Student: How can a small helical protein cover a patch of exposed aromatic rings and prolines while satisfying the polar backbone between them? That is the problem posed by this site on the head-to-tail stopper.

The target sequence is: MVGPKFALLYTVTKIRPGTTVINDHGDETTTEEVTEEVAAAGWAEPSDVDKSAFTAPAHYEYALDLFADAGHIVVGDHVEVDGTRYKAIGRSNFDHGPFGWAPGLDVIKLGRSIG

The starting minibinder is: SPKISEKEAQKILAELAKKALSLHKKAEAGEMNPKDVLKEFIDFISEAEKKIGEYSPEAKEAIREQKKEFEELLKNQ

In silico complex, binder last:
């Protein structure tokens, strides 16, 4: 039994950079940046407790929690939320919780680049 | 036009998800029994449903459907 799911009323954009390929003439070309829309329940600033409990990678500040449709965003992905570009620096899933409740959400920790 | 902004609606929905995950963590840790988690969350959804109705009827209906699913889960406990 899957149980209740969250309403996914928002969309955020996952971004993958282009890759370099060689064409039939031997010239290097760069493929287009690929975007994918991902459904989300929302996002919120992390609490001070959450910030203290998480060690962000060098050069990133843990800035936002994103509640995204499960299975679409992995650590390392670039994500645009509300016009701001972040990097996914953490991921948790809660679909295997008690009493068979599977929310269908990943909690994505989003990092903002710092200097 | 909506009586609250999209940004205000986003905040309401984000708090709903955040509350759900907080309650899920308490149940996982054995700090609340599952029935109490479901009851508390259903109350929280009811408040969100009222507020989100000022944004759009479609959003309100989505939240109402979510609430029905939790109510059915509670009834089957």
């Amino acid at each position: 039994m899957v149980g209740p799911k969250f309403a996914l009323l928002y969309t955020v954009t996952k971004i993958r950079p282009g890759t370099t390929v060689i064409n039939d003439h031997g010239d290097e070309t760069t493929t287009e940046e690929v975007t994918e829309e991902v459904a989300a329940a929302g996002w919120a600033e992390p609490s001070d407790v959450d910030k203290s409990a998480f060690t962000a990678p060098a050069h990133y500040e843990y800035a936002l929690d994103l509640f995204a449709d499960a299975g679409h965003i992995v650590v390392g992905d670039h994500v645009e939320v509300d016009g701001t570009r972040y990097k996914a620096i953490g991921r948790s899933n809660f679909d295997h919780g008690p009493f068979g409740w599977a929310p269908g959400l990943d909690v994505i920790k989003l990092g903002r680049s710092i200097g | 036009s909506p009586k609250i902004s999209e940004k205000e609606a986003q905040k309401i929905l984000a708090e709903l998800a955040k509350k759900a995950l907080s309650l899920h963590k308490k149940a996982e840790a054995g700090e609340m029994n599952p029935k109490d988690v479901l009851k508390e969350f259903i109350d929280f959804i009811s408040e969100a449903e009222k507020k989100i109705g000022e944004y759009s009827p479609e959003a309100k209906e989505a939240i109402r459907e979510q609430k029905k699913e939790f109510e059915e889960l509670l009834k089957n406990q």

Tutor: We can compare each design with the template, the best binder so far. All structures and effects on binding here are a prediction model's presumably reasonable guesses, not measurements.

Student: The binder first gets H24→Y, P57→A and E58→K. In helix 1, H24 touches target F94 and W101 and hydrogen-bonds to the F94 backbone. The others, in helix 3, have no steady contact. What happens?

Tutor: The design is predicted to bind better and becomes the template. Y24 lies against target F94, H96, G97 and P98, bonding to the H96 backbone, while K58 reaches target L9. The larger ring may cover that loop better, though its contribution isn't isolated.

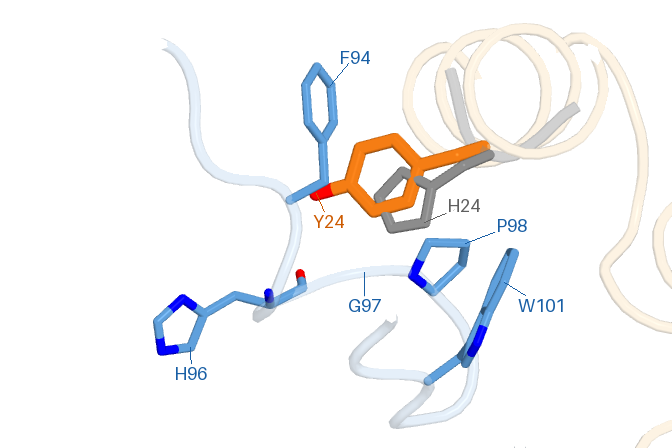
H24→Y beside target F94, H96, P98 and W101, with the old side chain gray, the new orange and target residues blue. The close-ups each come from a single predicted structure, whose polar contacts are dashed; the discussion ignores those that don't recur across predictions.

Student: What about E6→I, Q10→E and A17→T in helix 1? E6 grazes target Y10, Q10 packs and hydrogen-bonds with target Y10 and W43, and A17 meets target F6 and F67.

Tutor: They are predicted to be severely damaging, leaving no reliable binding arrangement. One possible cause is that glutamate cannot donate glutamine's hydrogen bond to the W43 backbone.

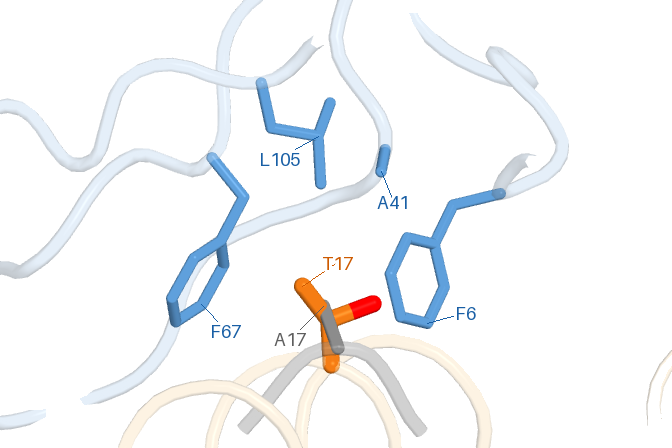
A17→T near target F6, A41, F67 and L105.

Student: And Q10→I, K58→V and F70→D? Q10 holds target Y10 and W43, K58 touches target L9, and F70, in helix 3, covers target P4 and W101.

Tutor: Expected affinity falls sharply, again without a trustworthy complex. Losing the amide and putting a charge against nonpolar rings could both contribute.

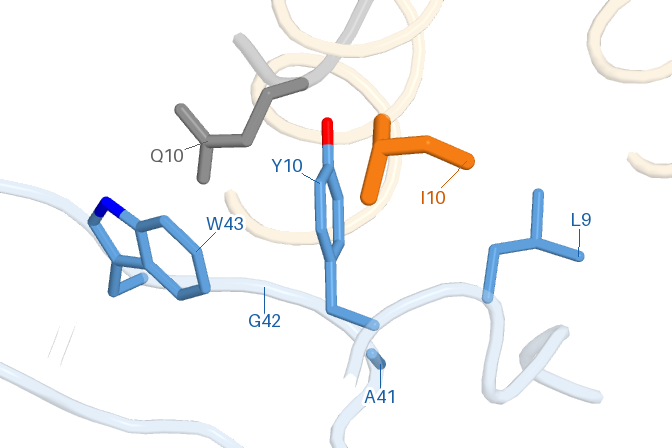
Q10→I near target L9, Y10 and W43.

Student: Next are L13→Q, K25→E and F41→M. L13 touches target Y10, K25 touches target F94, and F41, in helix 2, brushes target F6.

Tutor: This design underperforms in silico. Q13 gains a hydrogen bond to target A7's backbone and E25 stays on F94, but M41 has no steady contact and binder Y24 loses its bond to H96. Those losses may outweigh the gain.

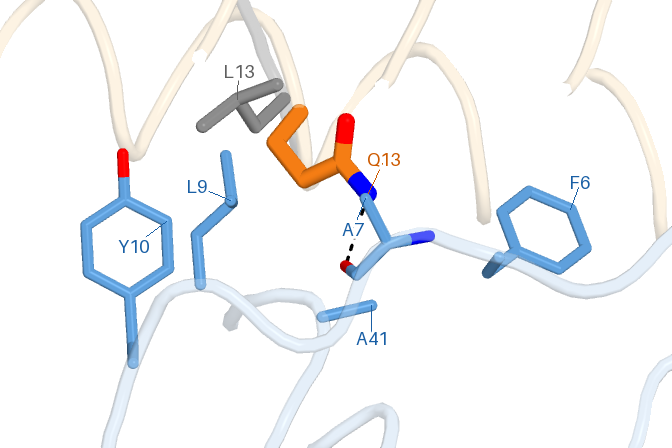
L13→Q beside target A7, Y10 and A41.

Student: How do Q10→L and E69→I fare? Q10 bonds to target W43's backbone, while E69, in helix 3, rests on target P4 and bonds to target K5's backbone.

Tutor: They are predicted to bind far worse, and the binder cannot be placed confidently. Neither new side chain can hydrogen-bond. All three Q10 replacements share this outcome, suggesting its amide matters, although none comes alone.

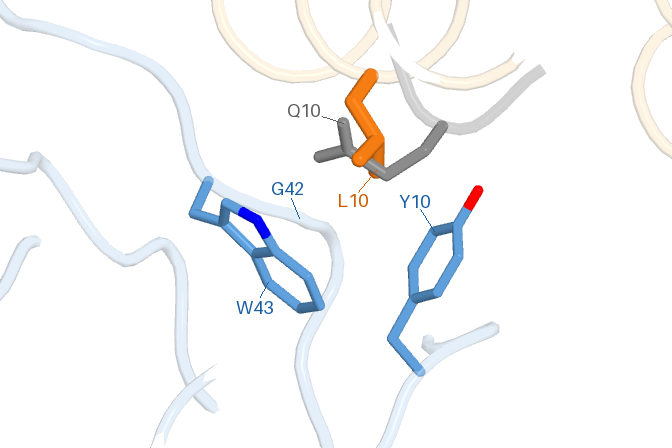
Q10→L beside target Y10, G42 and W43.

Student: Then A17→V, I52→L and F70→M? A17 faces target F6 and F67, F70 faces target P4 and W101, and I52 has no steady partner.

Tutor: These are expected to enhance affinity, and all enter the template. V17 adds target L105, M70 keeps both partners, and L52 stays off the interface. Valine plausibly fills space that alanine leaves empty.

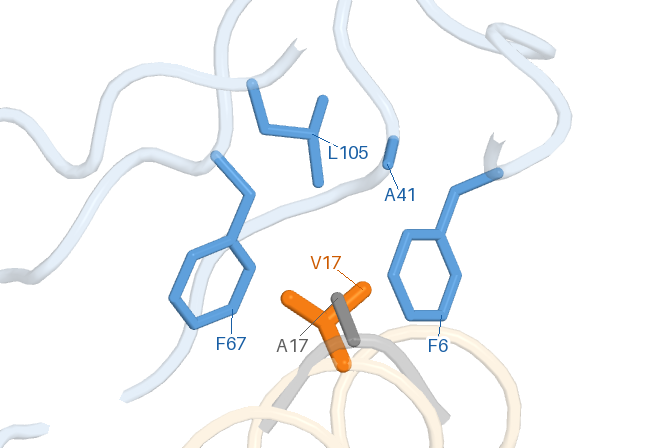
A17→V among target F6, F67 and L105.

Student: What of P34→D, E69→D and L73→I? P34, in helix 2, touches target F99, and the other two touch target P4.

Tutor: They are predicted to be tolerated, with little change, so the template stays. D34 bonds to the F99 backbone, D69 keeps P4, and I73 adds target M1 and F99. Binder Y24 loses target W101, perhaps offsetting the gains.

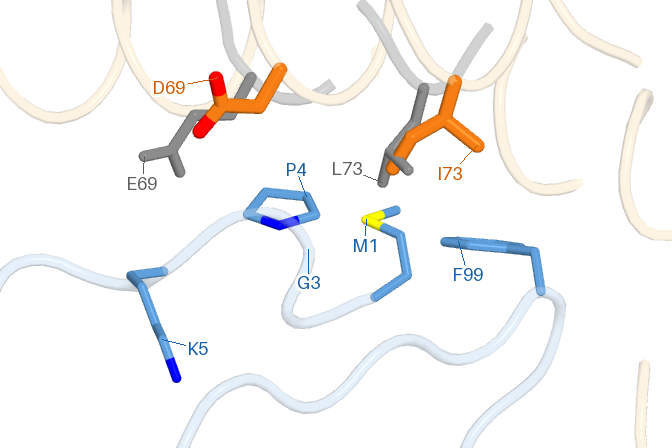
L73→I and E69→D near target M1, P4, K5 and F99.

Student: Now L16→F, V17→W and L73→M. L16 grazes target F6, V17 sits among target F6, F67 and L105, and L73 meets target P4.

Tutor: The design underperforms badly in silico. W17 trades L105 for target A41, F16 has no steady contact, and M73 adds target F99. Binder A20 loses target F6 and W101, so tryptophan may be too bulky to let the helix settle.

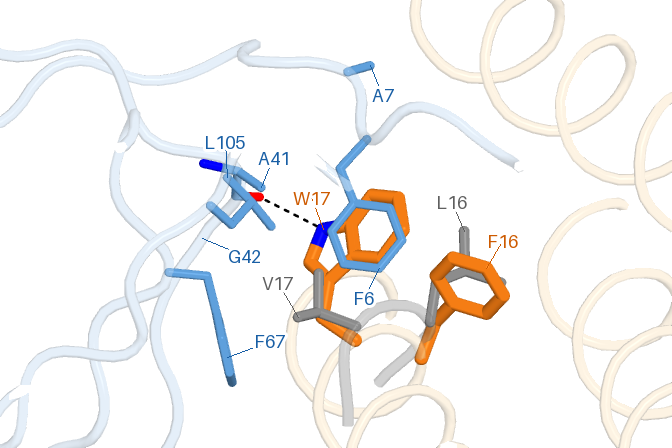
V17→W and L16→F near target F6, A41, F67 and L105.

Student: And L13→M with Q66→L? L13 lies on target Y10, and Q66, in helix 3, on target F6.

Tutor: This pair is predicted to be highly advantageous and joins the template. M13 only brushes target L9, Y10 and A41, L66 keeps F6, and binder V17 gains target F94. Leucine probably suits the F6 ring better than a polar amide does, but either mutation could be responsible.

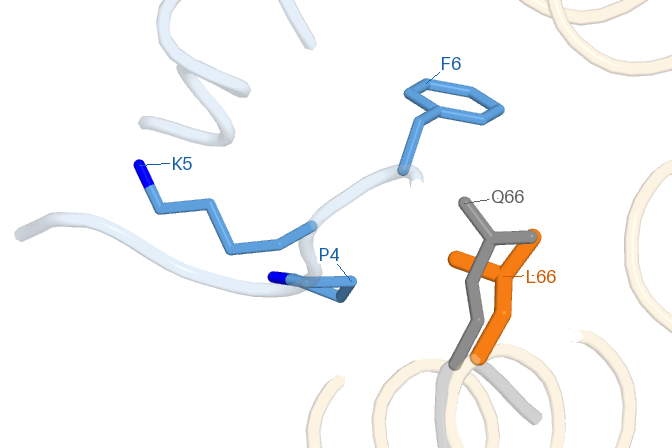
Q66→L beside target P4, K5 and F6.

Student: What about K18→R and E28→M in helix 1? K18 touches target A44 and F67 and bonds to target E45's backbone. E28 has no steady contact.

Tutor: They are expected to reduce affinity, even though R18 forms salt bridges with target D50 and D65 and M28 reaches target G97 and P98. Binder Y24 loses its packing and backbone bond with target W101, which may cost more.

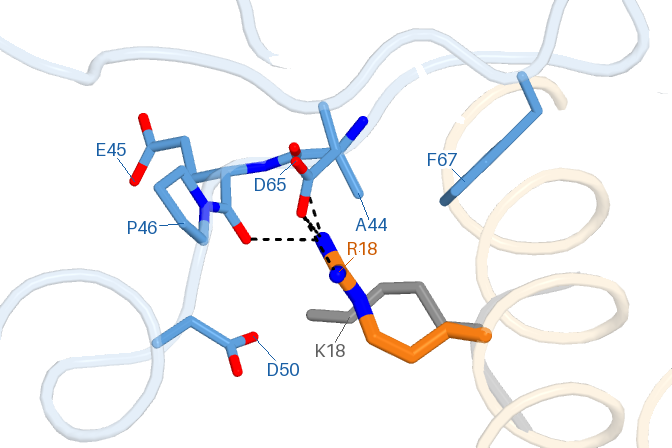
K18→R near target E45, D50, D65 and F67.

Student: Next come A9→L, L21→E and K35→E. A9 grazes target Y10, L21 covers target F94 and V107, and K35 touches target F99.

Tutor: This design is predicted to bind worse. L9 gains nothing, E21 keeps only F94, and E35 leaves F99. Partly burying a carboxylate at binder position 21 is a likely penalty.

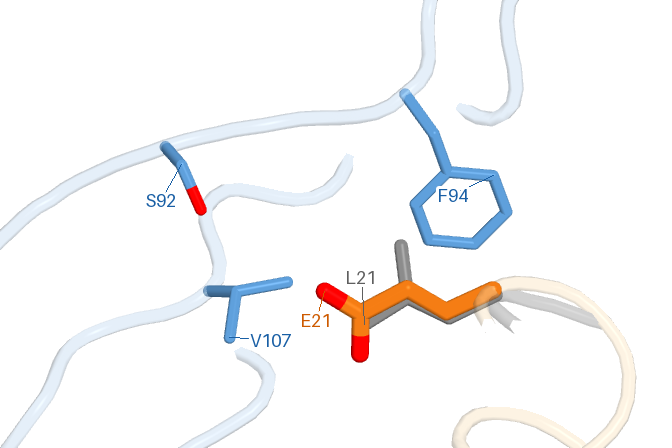
L21→E beside target S92, F94 and V107.

Student: And E28→I with P34→Q? E28 lacks a steady partner, while P34 rests against target F99.

Tutor: The pair underperforms in silico. I28 reaches target P98 and Q34 keeps F99, but binder V17 and A20 lose target F94. Removing proline near the start of helix 2 might shift how the helices sit.

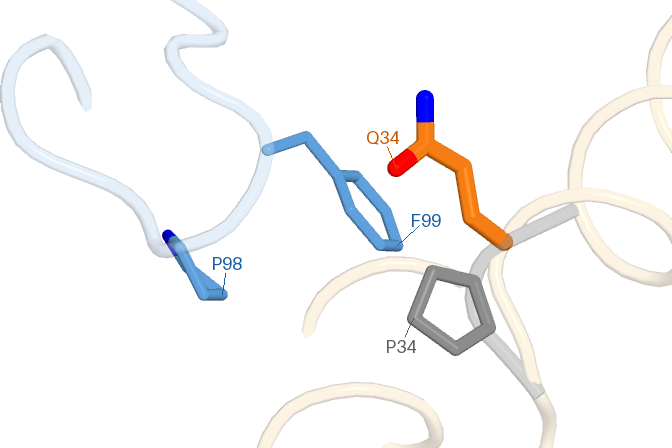
P34→Q beside target P98 and F99.

Student: How about K7→L, A14→Q and E28→R? K7 brushes target D82, A14 lies against target G42, W43 and F67, and E28 is still free.

Tutor: A large loss of affinity is expected. L7 and R28 have no steady contacts. Q14 bonds to the W43 backbone while binder Q10 loses that bond, suggesting that the longer side chain displaces its neighbor.

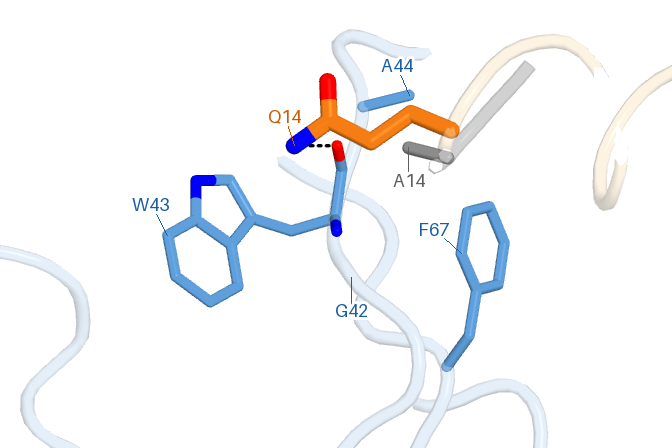
A14→Q near target G42, W43 and F67.

Student: Then L21→I, K25→W and L38→A? L21 meets target F94 and V107, K25 forms a salt bridge with target D50, and L38 touches target F99.

Tutor: Together they are predicted to be very damaging. I21 swaps V107 for target F67, W25 gives up the salt bridge for target P98, and A38 loses F99. Binder V17 and A20 also lose F94, so poorer central packing may be the cause.

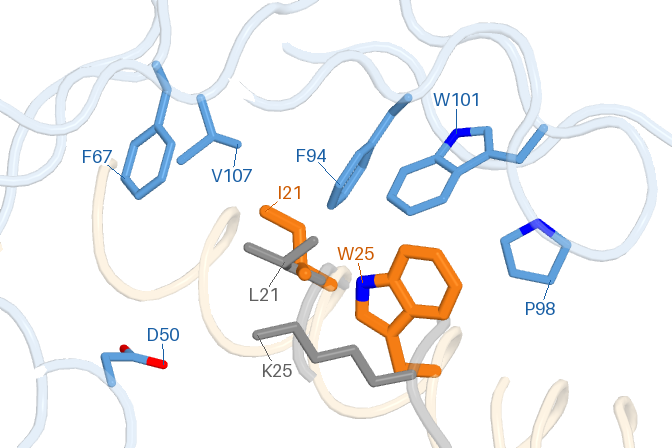
L21→I and K25→W near target D50, F67, F94, P98 and V107.

Student: What do E15→K and L16→I do? Both are in helix 1, where E15 has no steady contact and L16 grazes target F6.

Tutor: The design outperforms the template in silico and replaces it. K15 remains free and I16 still grazes F6, so their contacts don't explain the gain. It may be indirect, since binder K18 gains a salt bridge with target D50 and binder L66 reaches target P4.

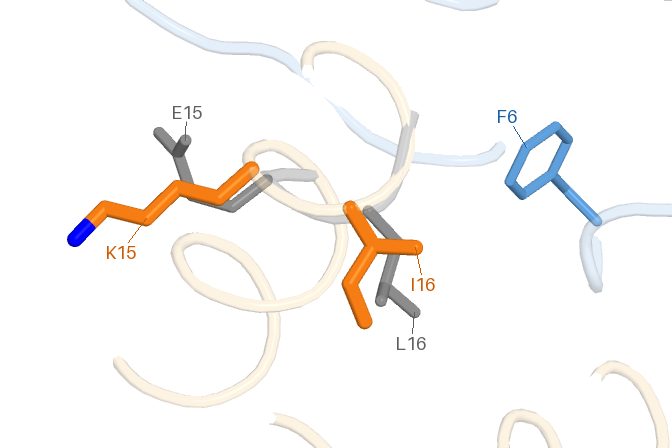
L16→I and E15→K with target F6.

Student: And E6→Q, K25→E and N76→Q? None of these positions now contacts the target steadily.

Tutor: The design is predicted to bind much worse. The new residues make no steady contacts either, leaving no clear explanation. Repulsion between E25 and target D50 is conceivable, and would fit the earlier K25→E design.

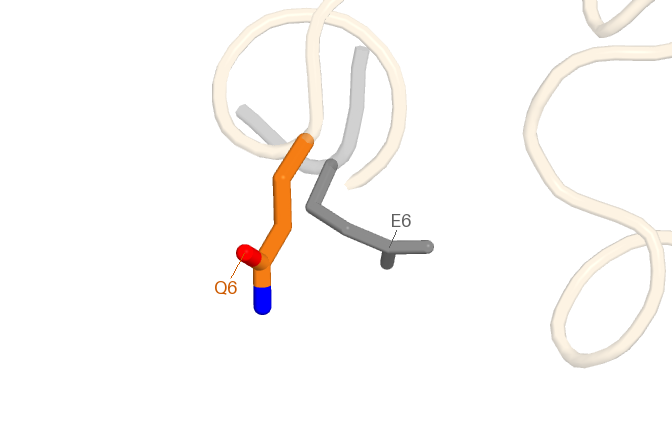
E6→Q, with no target residue close enough to draw.

Student: What about K18→R, A20→G and F41→M? K18 engages target E45, D50 and F67, A20 touches target F6 and F94, and F41 touches target F6 and W101.

Tutor: They are expected to reduce affinity greatly. R18 again pairs with target D50 and D65, but G20 only skims F6 and W101, and M41 loses both. Lost packing and glycine's tendency to loosen helices are plausible causes.

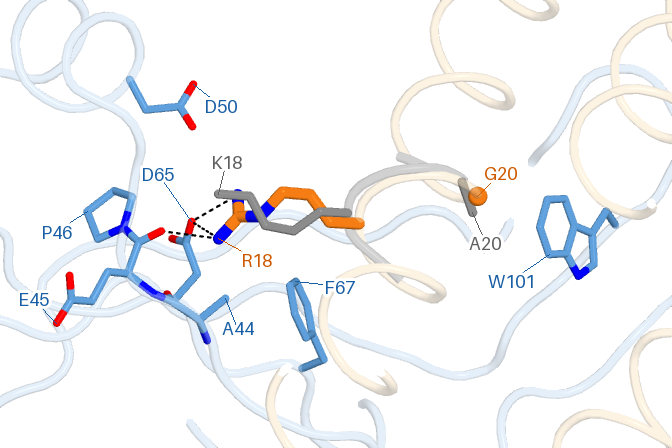
K18→R and A20→G near target E45, D50, D65, F67 and W101.

Student: Which design is best overall?

Tutor: The one carrying L13→M, E15→K, L16→I, A17→V, H24→Y, I52→L, P57→A, E58→K, Q66→L and F70→M. It is predicted to bind far better than the start, with a confidently modelled interface.

Its sequence is: SPKISEKEAQKIMAKIVKKALSLYKKAEAGEMNPKDVLKEFIDFISEAEKKLGEYSAKAKEAIRELKKEMEELLKNQ

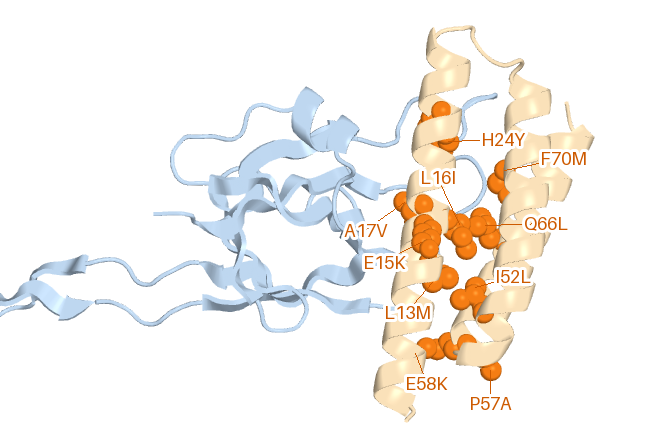
The final complex, with the target pale blue, the binder pale orange and mutated side chains as orange spheres.

Student: So what does this target want from a binder?

Tutor: The predictions favor closely fitted nonpolar side chains with a few polar anchors. On binder helix 1, that means Q10 bonding to target W43's backbone, K18 pairing with target D50, and Y24 spanning the target loop from F94 to P103. Between them, they favor alanine at 14 and 20 and medium hydrophobic residues at 17 and 21. Binder P34, L38 and F41 cover target F99, W101 and F6, while binder L66, M70 and L73 surround target P4, with E69 bonding to target K5's backbone.

Because the mutations come in groups, lessons about single positions remain inferences. Still, the predictions disfavor designs that replace binder Q10, crowd 14 or 17, put acids at 21, 25 or 70, or trim the packing at 20, 38 and 41. They favor preserving the central fit over adding contacts at its edges.